Engineer: The surface in question is a group of helices with a greasy middle and a charged, polar rim. It belongs to a short-chain dehydrogenase from Pseudomonas, or perhaps to one domain of it, and the binder covering it is a nanobody. Nothing here is measured at the bench: the structures and the binding effects are all computational predictions. Residues are numbered sequentially along each chain as shown.
Target sequence: MVPNLDSETLLANASQDLASVQALTVHLAFEVDGSHRDVALGICRILEGVQLMVDRMLDLYEVPEPE
Starting nanobody: QVQLQESGGGLVQAGGSLRLSCAASGQGFRVLAMGWFRQAPGKEREFVALIIWRGGVTYYADSVQGRFTISRDNAETTVYLQMNSLKPEDTAVYYCAAIASDLTVDGPAYLYWGQGTQVTVSS

Predicted complex (target, then binder):
Amino acid sequence: MVPNLDSETLLANASQDLASVQALTVHLAFEVDGSHRDVALGICRILEGVQLMVDRMLDLYEVPEPE
Amino acid sequence: QVQLQESGGGLVQAGGSLRLSCAASGQGFRVLAMGWFRQAPGKEREFVALIIWRGGVTYYADSVQGRFTISRDNAETTVYLQMNSLKPEDTAVYYCAAIASDLTVDGPAYLYWGQGTQVTVSS
Repeated sequence: MVPNLDSETLLANASQDLASVQALTVHLAFEVDGSHRDVALGICRILEGVQLMVDRMLDLYEVPEPE
Repeated sequence: QVQLQESGGGLVQAGGSLRLSCAASGQGFRVLAMGWFRQAPGKEREFVALIIWRGGVTYYADSVQGRFTISRDNAETTVYLQMNSLKPEDTAVYYCAAIASDLTVDGPAYLYWGQGTQVTVSS
């Protein structure tokens, strides 16, 4: 039997970790050049996509929607 | 392409406040993050603050933590830097920076810099 996991809590934790990793990677992208910057920028794009997916799932838990 | 236009720099006495703005403009782009850097004469450019556009997560350099606040206006694609309790060592040219991509989901991201705005803090 799979343990009961609180999906909202797991997604919220993942969302926070993703935001933190995005900030670190963005900072790196600003500090490096050449091929290293290209890699950092590519990571930023991937993280944005994953962040969007996680945030969309979180919207399913009756979080108040901004106007 | 994305263009960045800073404004709000100037001369202020120590202990005072300034608010910098940076507007991003262009066709068909989405901002992923924006931030501020500064460069004093004879020194290397240093990180000041950044904001992740989605969700508004912020990070600050230790030297400005608690004194500076970065924020954004999503509708205007504009980032702000509220600078309080200014010190003479905050004197520098402040540069806006952005990471942005075109509106395609899989489009590449690029780094953009503004031209800079002078902030001078007198004792």
How does the starting design sit on that surface?

Analyst: In the predicted complex, all three binding loops (CDRs) take part, along with some framework. In the middle, the binder's A33, L50, I52, I99 and L111 meet the target's A23, V26, H27, F30 and L41, and framework residues F37 and F47 reach F30 and H27. At the rim, the binder's R30 forms a salt bridge with the target's E48 but also lies near R45, a like charge. R54 pairs with the target's D55. The backbones of V105 and G107 in CDR3 hydrogen-bond to the target's R45.

Engineer: Trial 1 makes two replacements, L32G in CDR1 and V57D in CDR2. What does the model say?

Analyst: The variant is predicted to bind more weakly, so the working design stays as it is. L32 lies against the target's C44 and E48, and V57 touches A19. The model finds no reliable placement for the variant, so new contacts can't be read. A likely reason is lost nonpolar surface, since glycine has no side chain and aspartate is charged. The two effects can't be separated.

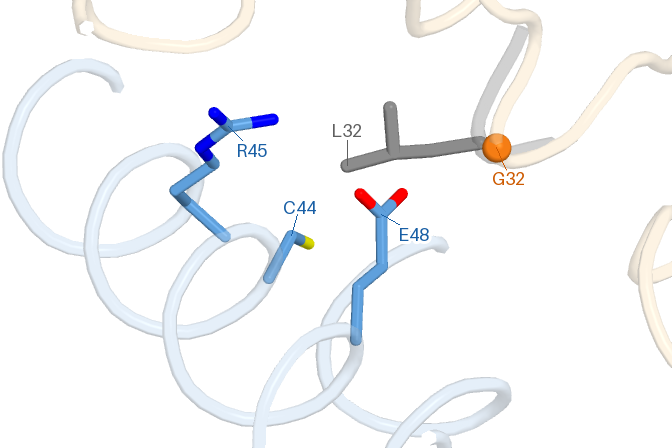
L32G in close-up, with the old side chain in gray, the new residue in orange and the target's C44, R45 and E48 in blue. Dashes in these pictures mark polar contacts in a single prediction; only those that persist from model to model count as bonds in the text.

Engineer: Trial 2 is a single replacement in CDR3, G107I. How does it fare?

Analyst: It is predicted to be harmful, and G107 stays. The backbone of G107 hydrogen-bonds to the target's R45; I107 keeps only a faint contact there. Nearby, the binder's S101 gains a hydrogen bond to the target's E48, but F47 loses H27 and I52 loses Q22. Isoleucine's bulk probably disturbs a spot where glycine fits closely.

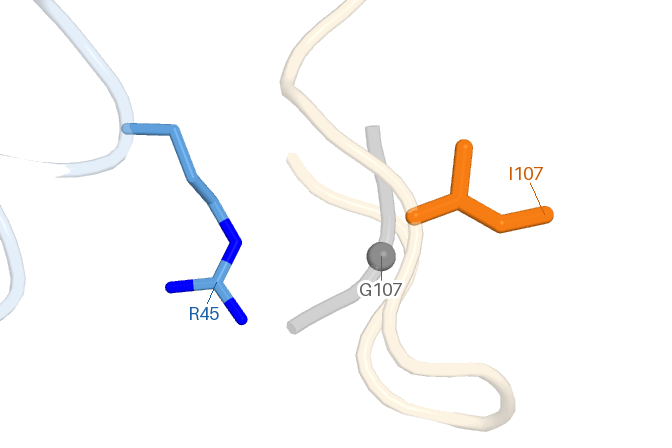
G107I beside the target's R45.

Engineer: Trial 3 pairs L32Q in CDR1 with L111Y in CDR3. Does the pair help or hurt?

Analyst: By the model, this variant is less likely to bind than the working design, which is kept. L32 covers the target's C44 and E48, while L111 rests on F30 and R37. Once again the variant gets no dependable pose, so its contacts are unknown. Both replacements bring polar groups to positions that had purely nonpolar side chains, which may be the trouble, though neither can be blamed alone.

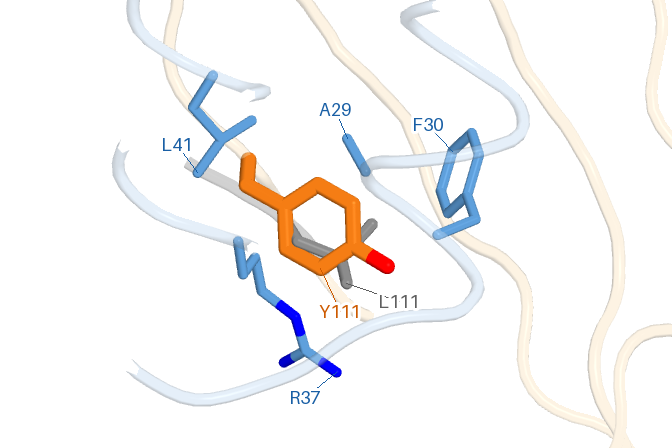
L111Y and the target residues A29, F30, R37 and L41.

Engineer: Trial 4 changes L50P in CDR2 and I99A in CDR3. What is the prediction?

Analyst: The pair is predicted to destabilize the complex, and neither replacement is kept. L50 touches the target's V26 and H27, and I99 fills the space between V26, F30 and L41. The model can't place the variant with any certainty. Alanine is much smaller than isoleucine and proline is rigid, so lost filling and a strained loop are both plausible causes. The trial doesn't say which matters more.

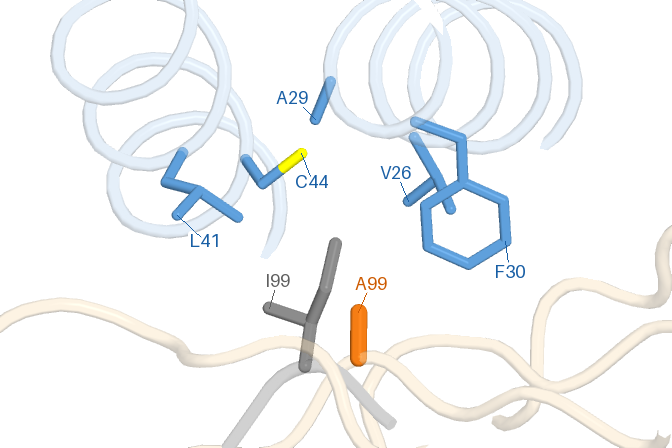
I99A with the target's V26, A29, F30, L41 and C44.

Engineer: Trial 5 combines I52R in CDR2 with L111H in CDR3. Where does that land?

Analyst: Much lower: the variant is predicted to bind far more weakly, and the working design is unchanged. I52 sits over the target's Q22, A23 and V26, and L111 over F30 and R37. No trustworthy pose emerges for the variant. Arginine would bring a charge to a mostly nonpolar patch, a likely penalty, but L111H changes at the same time and may share the blame.

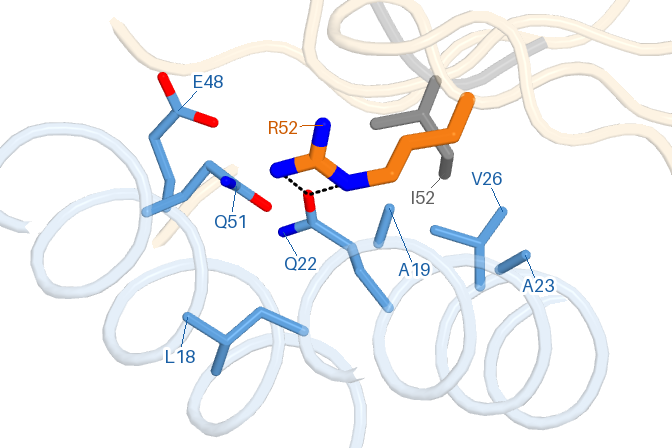
I52R near the target's L18, A19, Q22, A23, V26, E48 and Q51.

Engineer: Trial 6 places two methionines in CDR3, S101M and L111M. What happens?

Analyst: The pair is predicted to stabilize the complex, and both replacements are carried forward. S101 has only a slight contact with the target's R45, whereas M101 lies along both R45 and E48. M111 keeps the contacts of L111 with F30 and R37. Elsewhere, the binder's R54 gains a salt bridge with E48 and R30 moves out of R45's reach, while F47 loses H27 and I52 loses Q22. Methionine's longer side chain probably explains the wider reach at position 101, but the gain belongs to the pair.

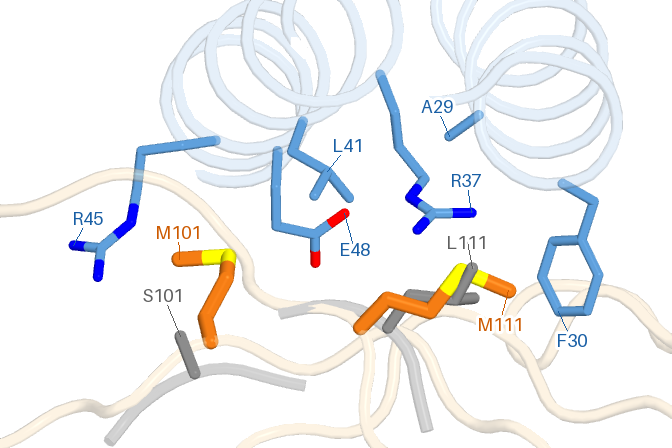
S101M and L111M, shown with the target's A29, F30, R37, L41, R45 and E48.

Engineer: Trial 7 goes back to position 52 in CDR2, with I52T alone. Is it better or worse than the working design?

Analyst: It is predicted to be helpful, and T52 joins the working design. I52 touches the target's A23 and V26; T52 keeps only A23. That loss alone would not suggest a gain, but the surroundings shift: the binder's F47 now meets F30, V57 meets A23 and Y59 meets H27. Perhaps the smaller side chain lets its neighbors settle closer, though the contacts don't prove it.

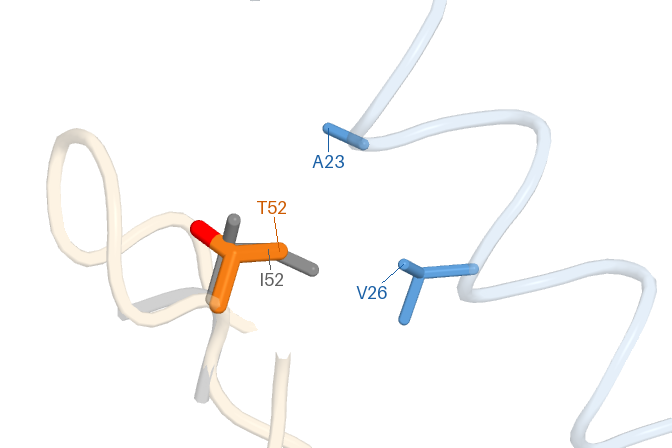
I52T over the target's A23 and V26.

Engineer: Trial 8 joins L32I in CDR1 with G55D in CDR2. How does the model rank it?

Analyst: Above the working design: this variant is more likely to bind, by the model, and both replacements are kept. I32 holds the contacts of L32 with the target's C44 and E48 and adds Q22. G55 has no steady contact, and D55 on the binder only grazes the target's A19. The binder's R54 trades its salt bridge with E48 for a hydrogen bond to S15, L50 gains V26, and A97 loses F30. Isoleucine keeps position 32 nonpolar, which probably suits it, but the pair shares the credit.

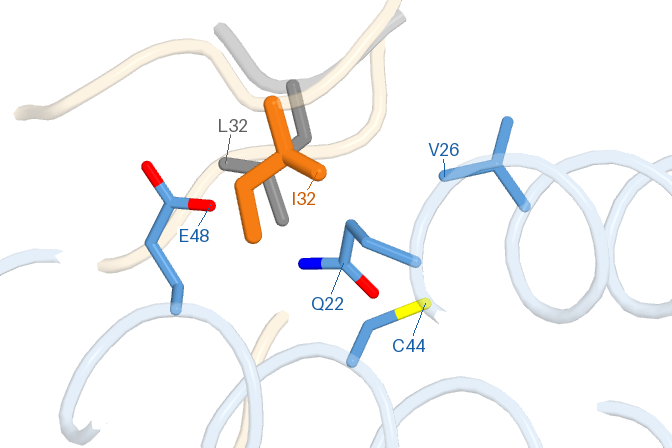
L32I with the target's Q22, V26, C44 and E48.

Engineer: Trial 9 tests G35E, at the end of CDR1, together with R54M in CDR2. What is the result?

Analyst: The pair is predicted to be strongly harmful, so G35 and R54 remain. In the working design, G35 lightly touches the target's F30, while R54 hydrogen-bonds to S15, lies on Q51 and forms a salt bridge with D55. In the variant the nanobody sits differently: E35 hydrogen-bonds to H27 and M54 rests on Q16. Methionine has no charge to pair with D55, a likely part of the loss, but the changed pose makes it hard to assign a share to either replacement.

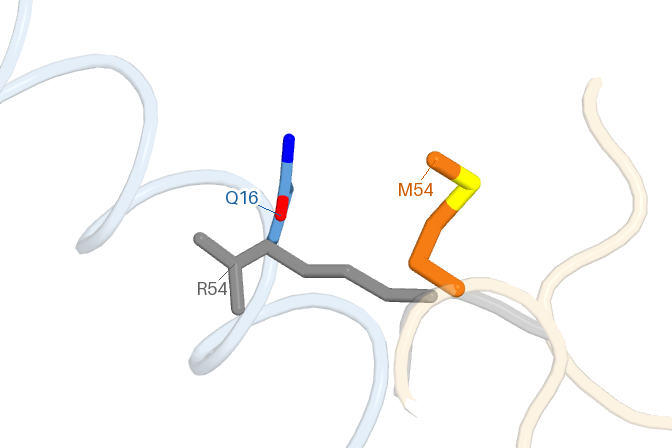
R54M near the target's Q16, with the old binder laid onto the new pose.

Engineer: Trial 10 has R54F in CDR2 and D106G in CDR3. Does this variant hold up?

Analyst: No, it is predicted to bind far more weakly, and the working design stands. F54 still touches the target's Q51 and D55 and adds A19, but the salt bridge with D55 and the hydrogen bond to S15 are gone. D106 loses its salt bridge with R45, and the backbone of G106 offers a hydrogen bond instead. In CDR1, R30 loses L52, and I32 loses Q22 and E48. Two charged partnerships vanish together, which probably matters more than the added aromatic contact.

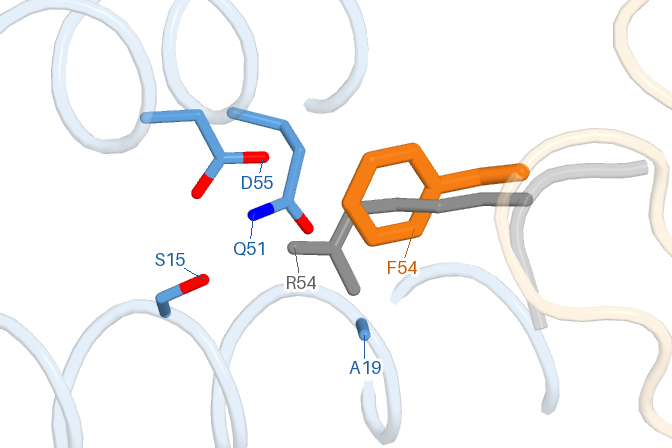
R54F and the target residues S15, A19, Q51 and D55.

Engineer: Trial 11 replaces two arginines, R30E in CDR1 and R54L in CDR2. What does that do?

Analyst: It is predicted to destabilize the complex severely, and both arginines stay. R30 forms a salt bridge with the target's E48 and also touches L52; E30 instead puts a negative charge beside that negative residue. L54 keeps Q51 but gives up S15 and D55. The binder's A97 regains F30, with no sign that this compensates. Repulsion at E48 and the lost pairing at D55 are both likely contributors.

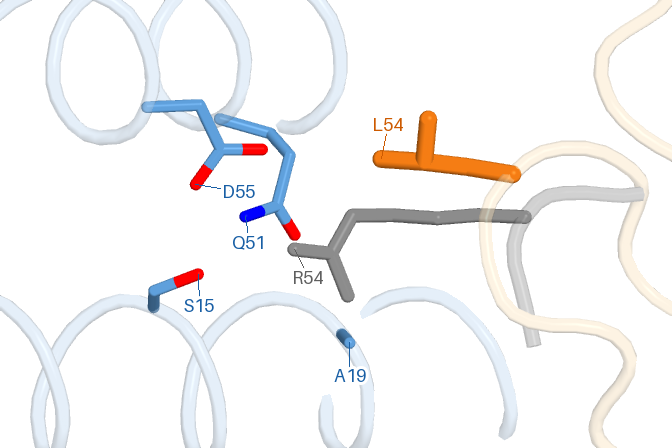
R54L with the target's S15, A19, Q51 and D55.

Engineer: Trial 12 introduces two prolines, G35P in CDR1 and G107P in CDR3. How does the pair do?

Analyst: By the model it is far less likely to bind, and both glycines are kept. G35 has a light contact with the target's F30, and the backbone of G107 hydrogen-bonds to R45. The variant's placement is too uncertain to interpret. Proline is rigid and can't donate a backbone hydrogen bond, so either site could suffer, and the trial doesn't separate them.

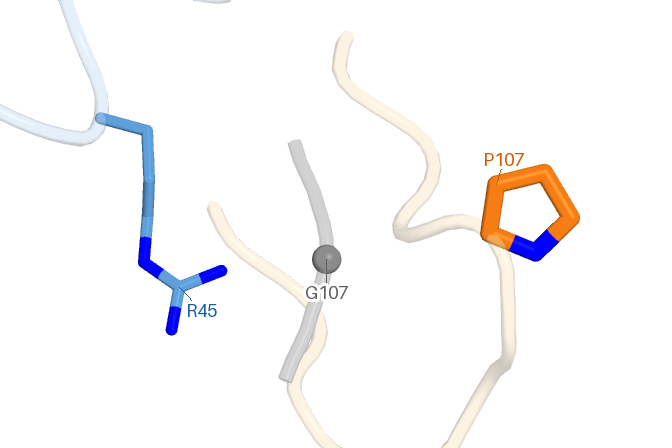
G107P by the target's R45, with the variant laid onto the earlier design's pose.

Engineer: Trial 13 is D106E alone, in CDR3, so the charge stays and the side chain lengthens. Does it matter?

Analyst: It is predicted to be harmless, about level with the working design, which keeps D106. The surprise is in the contacts: D106 forms a salt bridge with the target's R45, while E106 has only a marginal contact there. The contacts don't explain why losing that bridge costs so little.

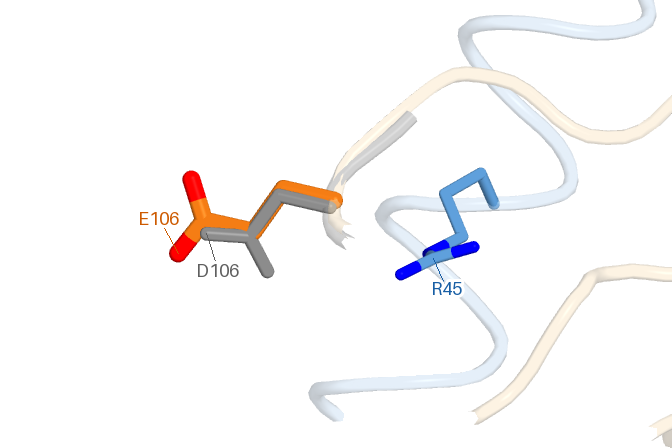
D106E facing the target's R45.

Engineer: Trial 14 is another single replacement in CDR3, A109P. What does the model predict?

Analyst: Weaker binding is predicted, and A109 stays. Locally nothing seems lost, since P109 keeps the target's L41 and adds R45. The losses are in CDR1, where R30 lets go of L52 and I32 lets go of C44 and E48. Proline's rigidity may shift the loop and disturb its neighbors, but that is only an inference.

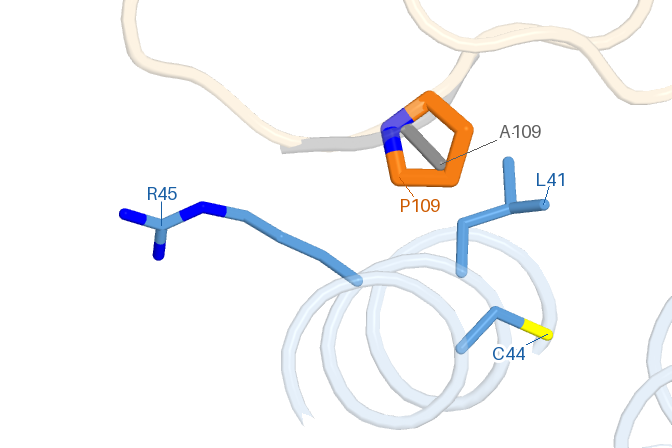
A109P beside the target's L41, C44 and R45.

Engineer: Trial 15 changes two CDR2 residues, L50I and Y59K. Better or worse?

Analyst: Worse: the pair is predicted to be harmful and is not adopted. L50 touches the target's V26, H27 and F30, and I50 loses H27. Y59 lies on A23 and H27, and K59 keeps only H27. The binder's A97 picks up F30, apparently too little to make up for this. Replacing an aromatic ring with a charged chain probably reduces nonpolar cover, but L50I may contribute as well.

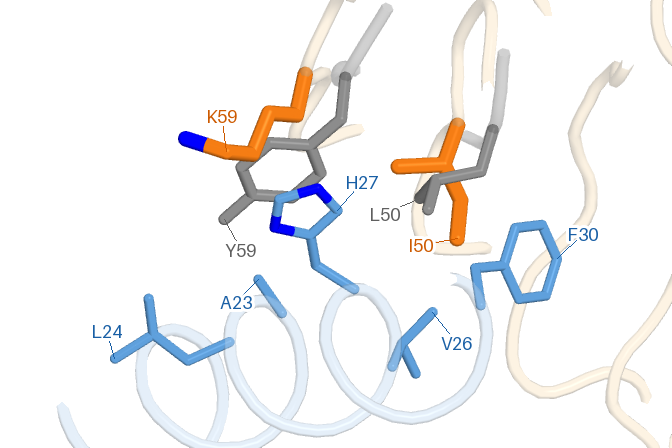
L50I and Y59K with the target's A23, L24, V26, H27 and F30.

Engineer: Trial 16 alters both glycines, with G35Q in CDR1 and G107S in CDR3. What comes of it?

Analyst: The variant is predicted to bind far more weakly, and the working design is retained. G35 sits lightly by the target's F30, and G107 offers its backbone to R45. No pose can be relied on here, so the new contacts stay unknown. Both new side chains are larger than glycine's and polar, and crowding is a reasonable guess at the cause.

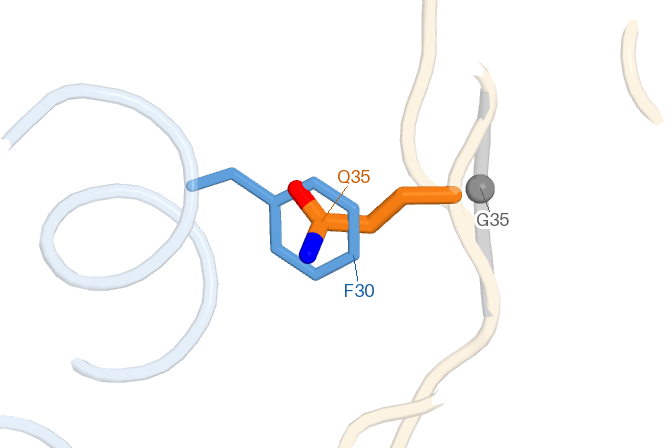
G35Q near the target's F30, with the variant laid onto the earlier design's pose.

Engineer: Which design stands at the end, and how does it compare with the start?

Analyst: The best is the working design from trial 8, carrying L32I, I52T, G55D, S101M and L111M. It is predicted to bind far more tightly than the starting nanobody, and the model is confident in its pose.
Final design: QVQLQESGGGLVQAGGSLRLSCAASGQGFRVIAMGWFRQAPGKEREFVALITWRDGVTYYADSVQGRFTISRDNAETTVYLQMNSLKPEDTAVYYCAAIAMDLTVDGPAYMYWGQGTQVTVSS

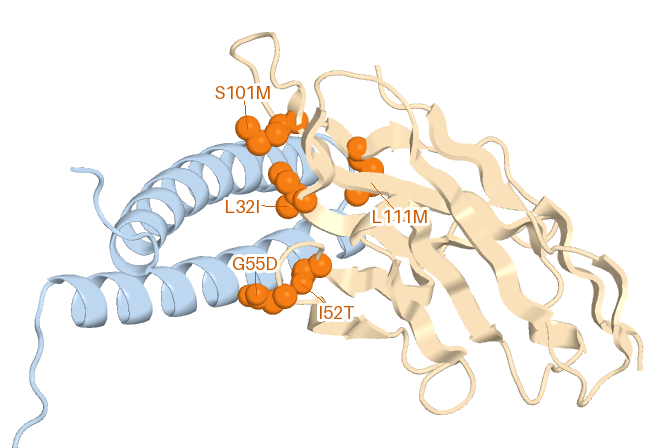
The whole final complex, with the target in pale blue, the binder in pale orange and the side chains that differ from the start as orange spheres.

Engineer: What, then, does this target want from a binder?

Analyst: The predictions favor a nonpolar center. Around the target's V26, H27, F30 and L41, the binder does best with L50, I99 and a flexible nonpolar residue at 111, where methionine serves well; tyrosine and histidine appear only in weaker pairs. Position 32 favors leucine or, better, isoleucine over glycine or glutamine, though every trial there includes a second replacement. Position 52 is different: small, uncharged threonine beats isoleucine on its own, and arginine appears only in a much weaker pair.

At the rim, charge should answer charge. R30 suits the target's E48, and R54 suits D55 and S15; methionine, phenylalanine and leucine at 54 all come with large predicted losses, always beside another replacement. M101 lies well along R45 and E48. An acid at 106 faces R45, but aspartate and glutamate rank alike, so the exact salt bridge seems less critical.

Finally, leave the tight spots alone. G107 is best kept, since isoleucine there is harmful by itself, and A109 does not welcome proline. Every replacement of G35 sits in a much weaker pair, so caution is sensible there, even though its own share is unproven.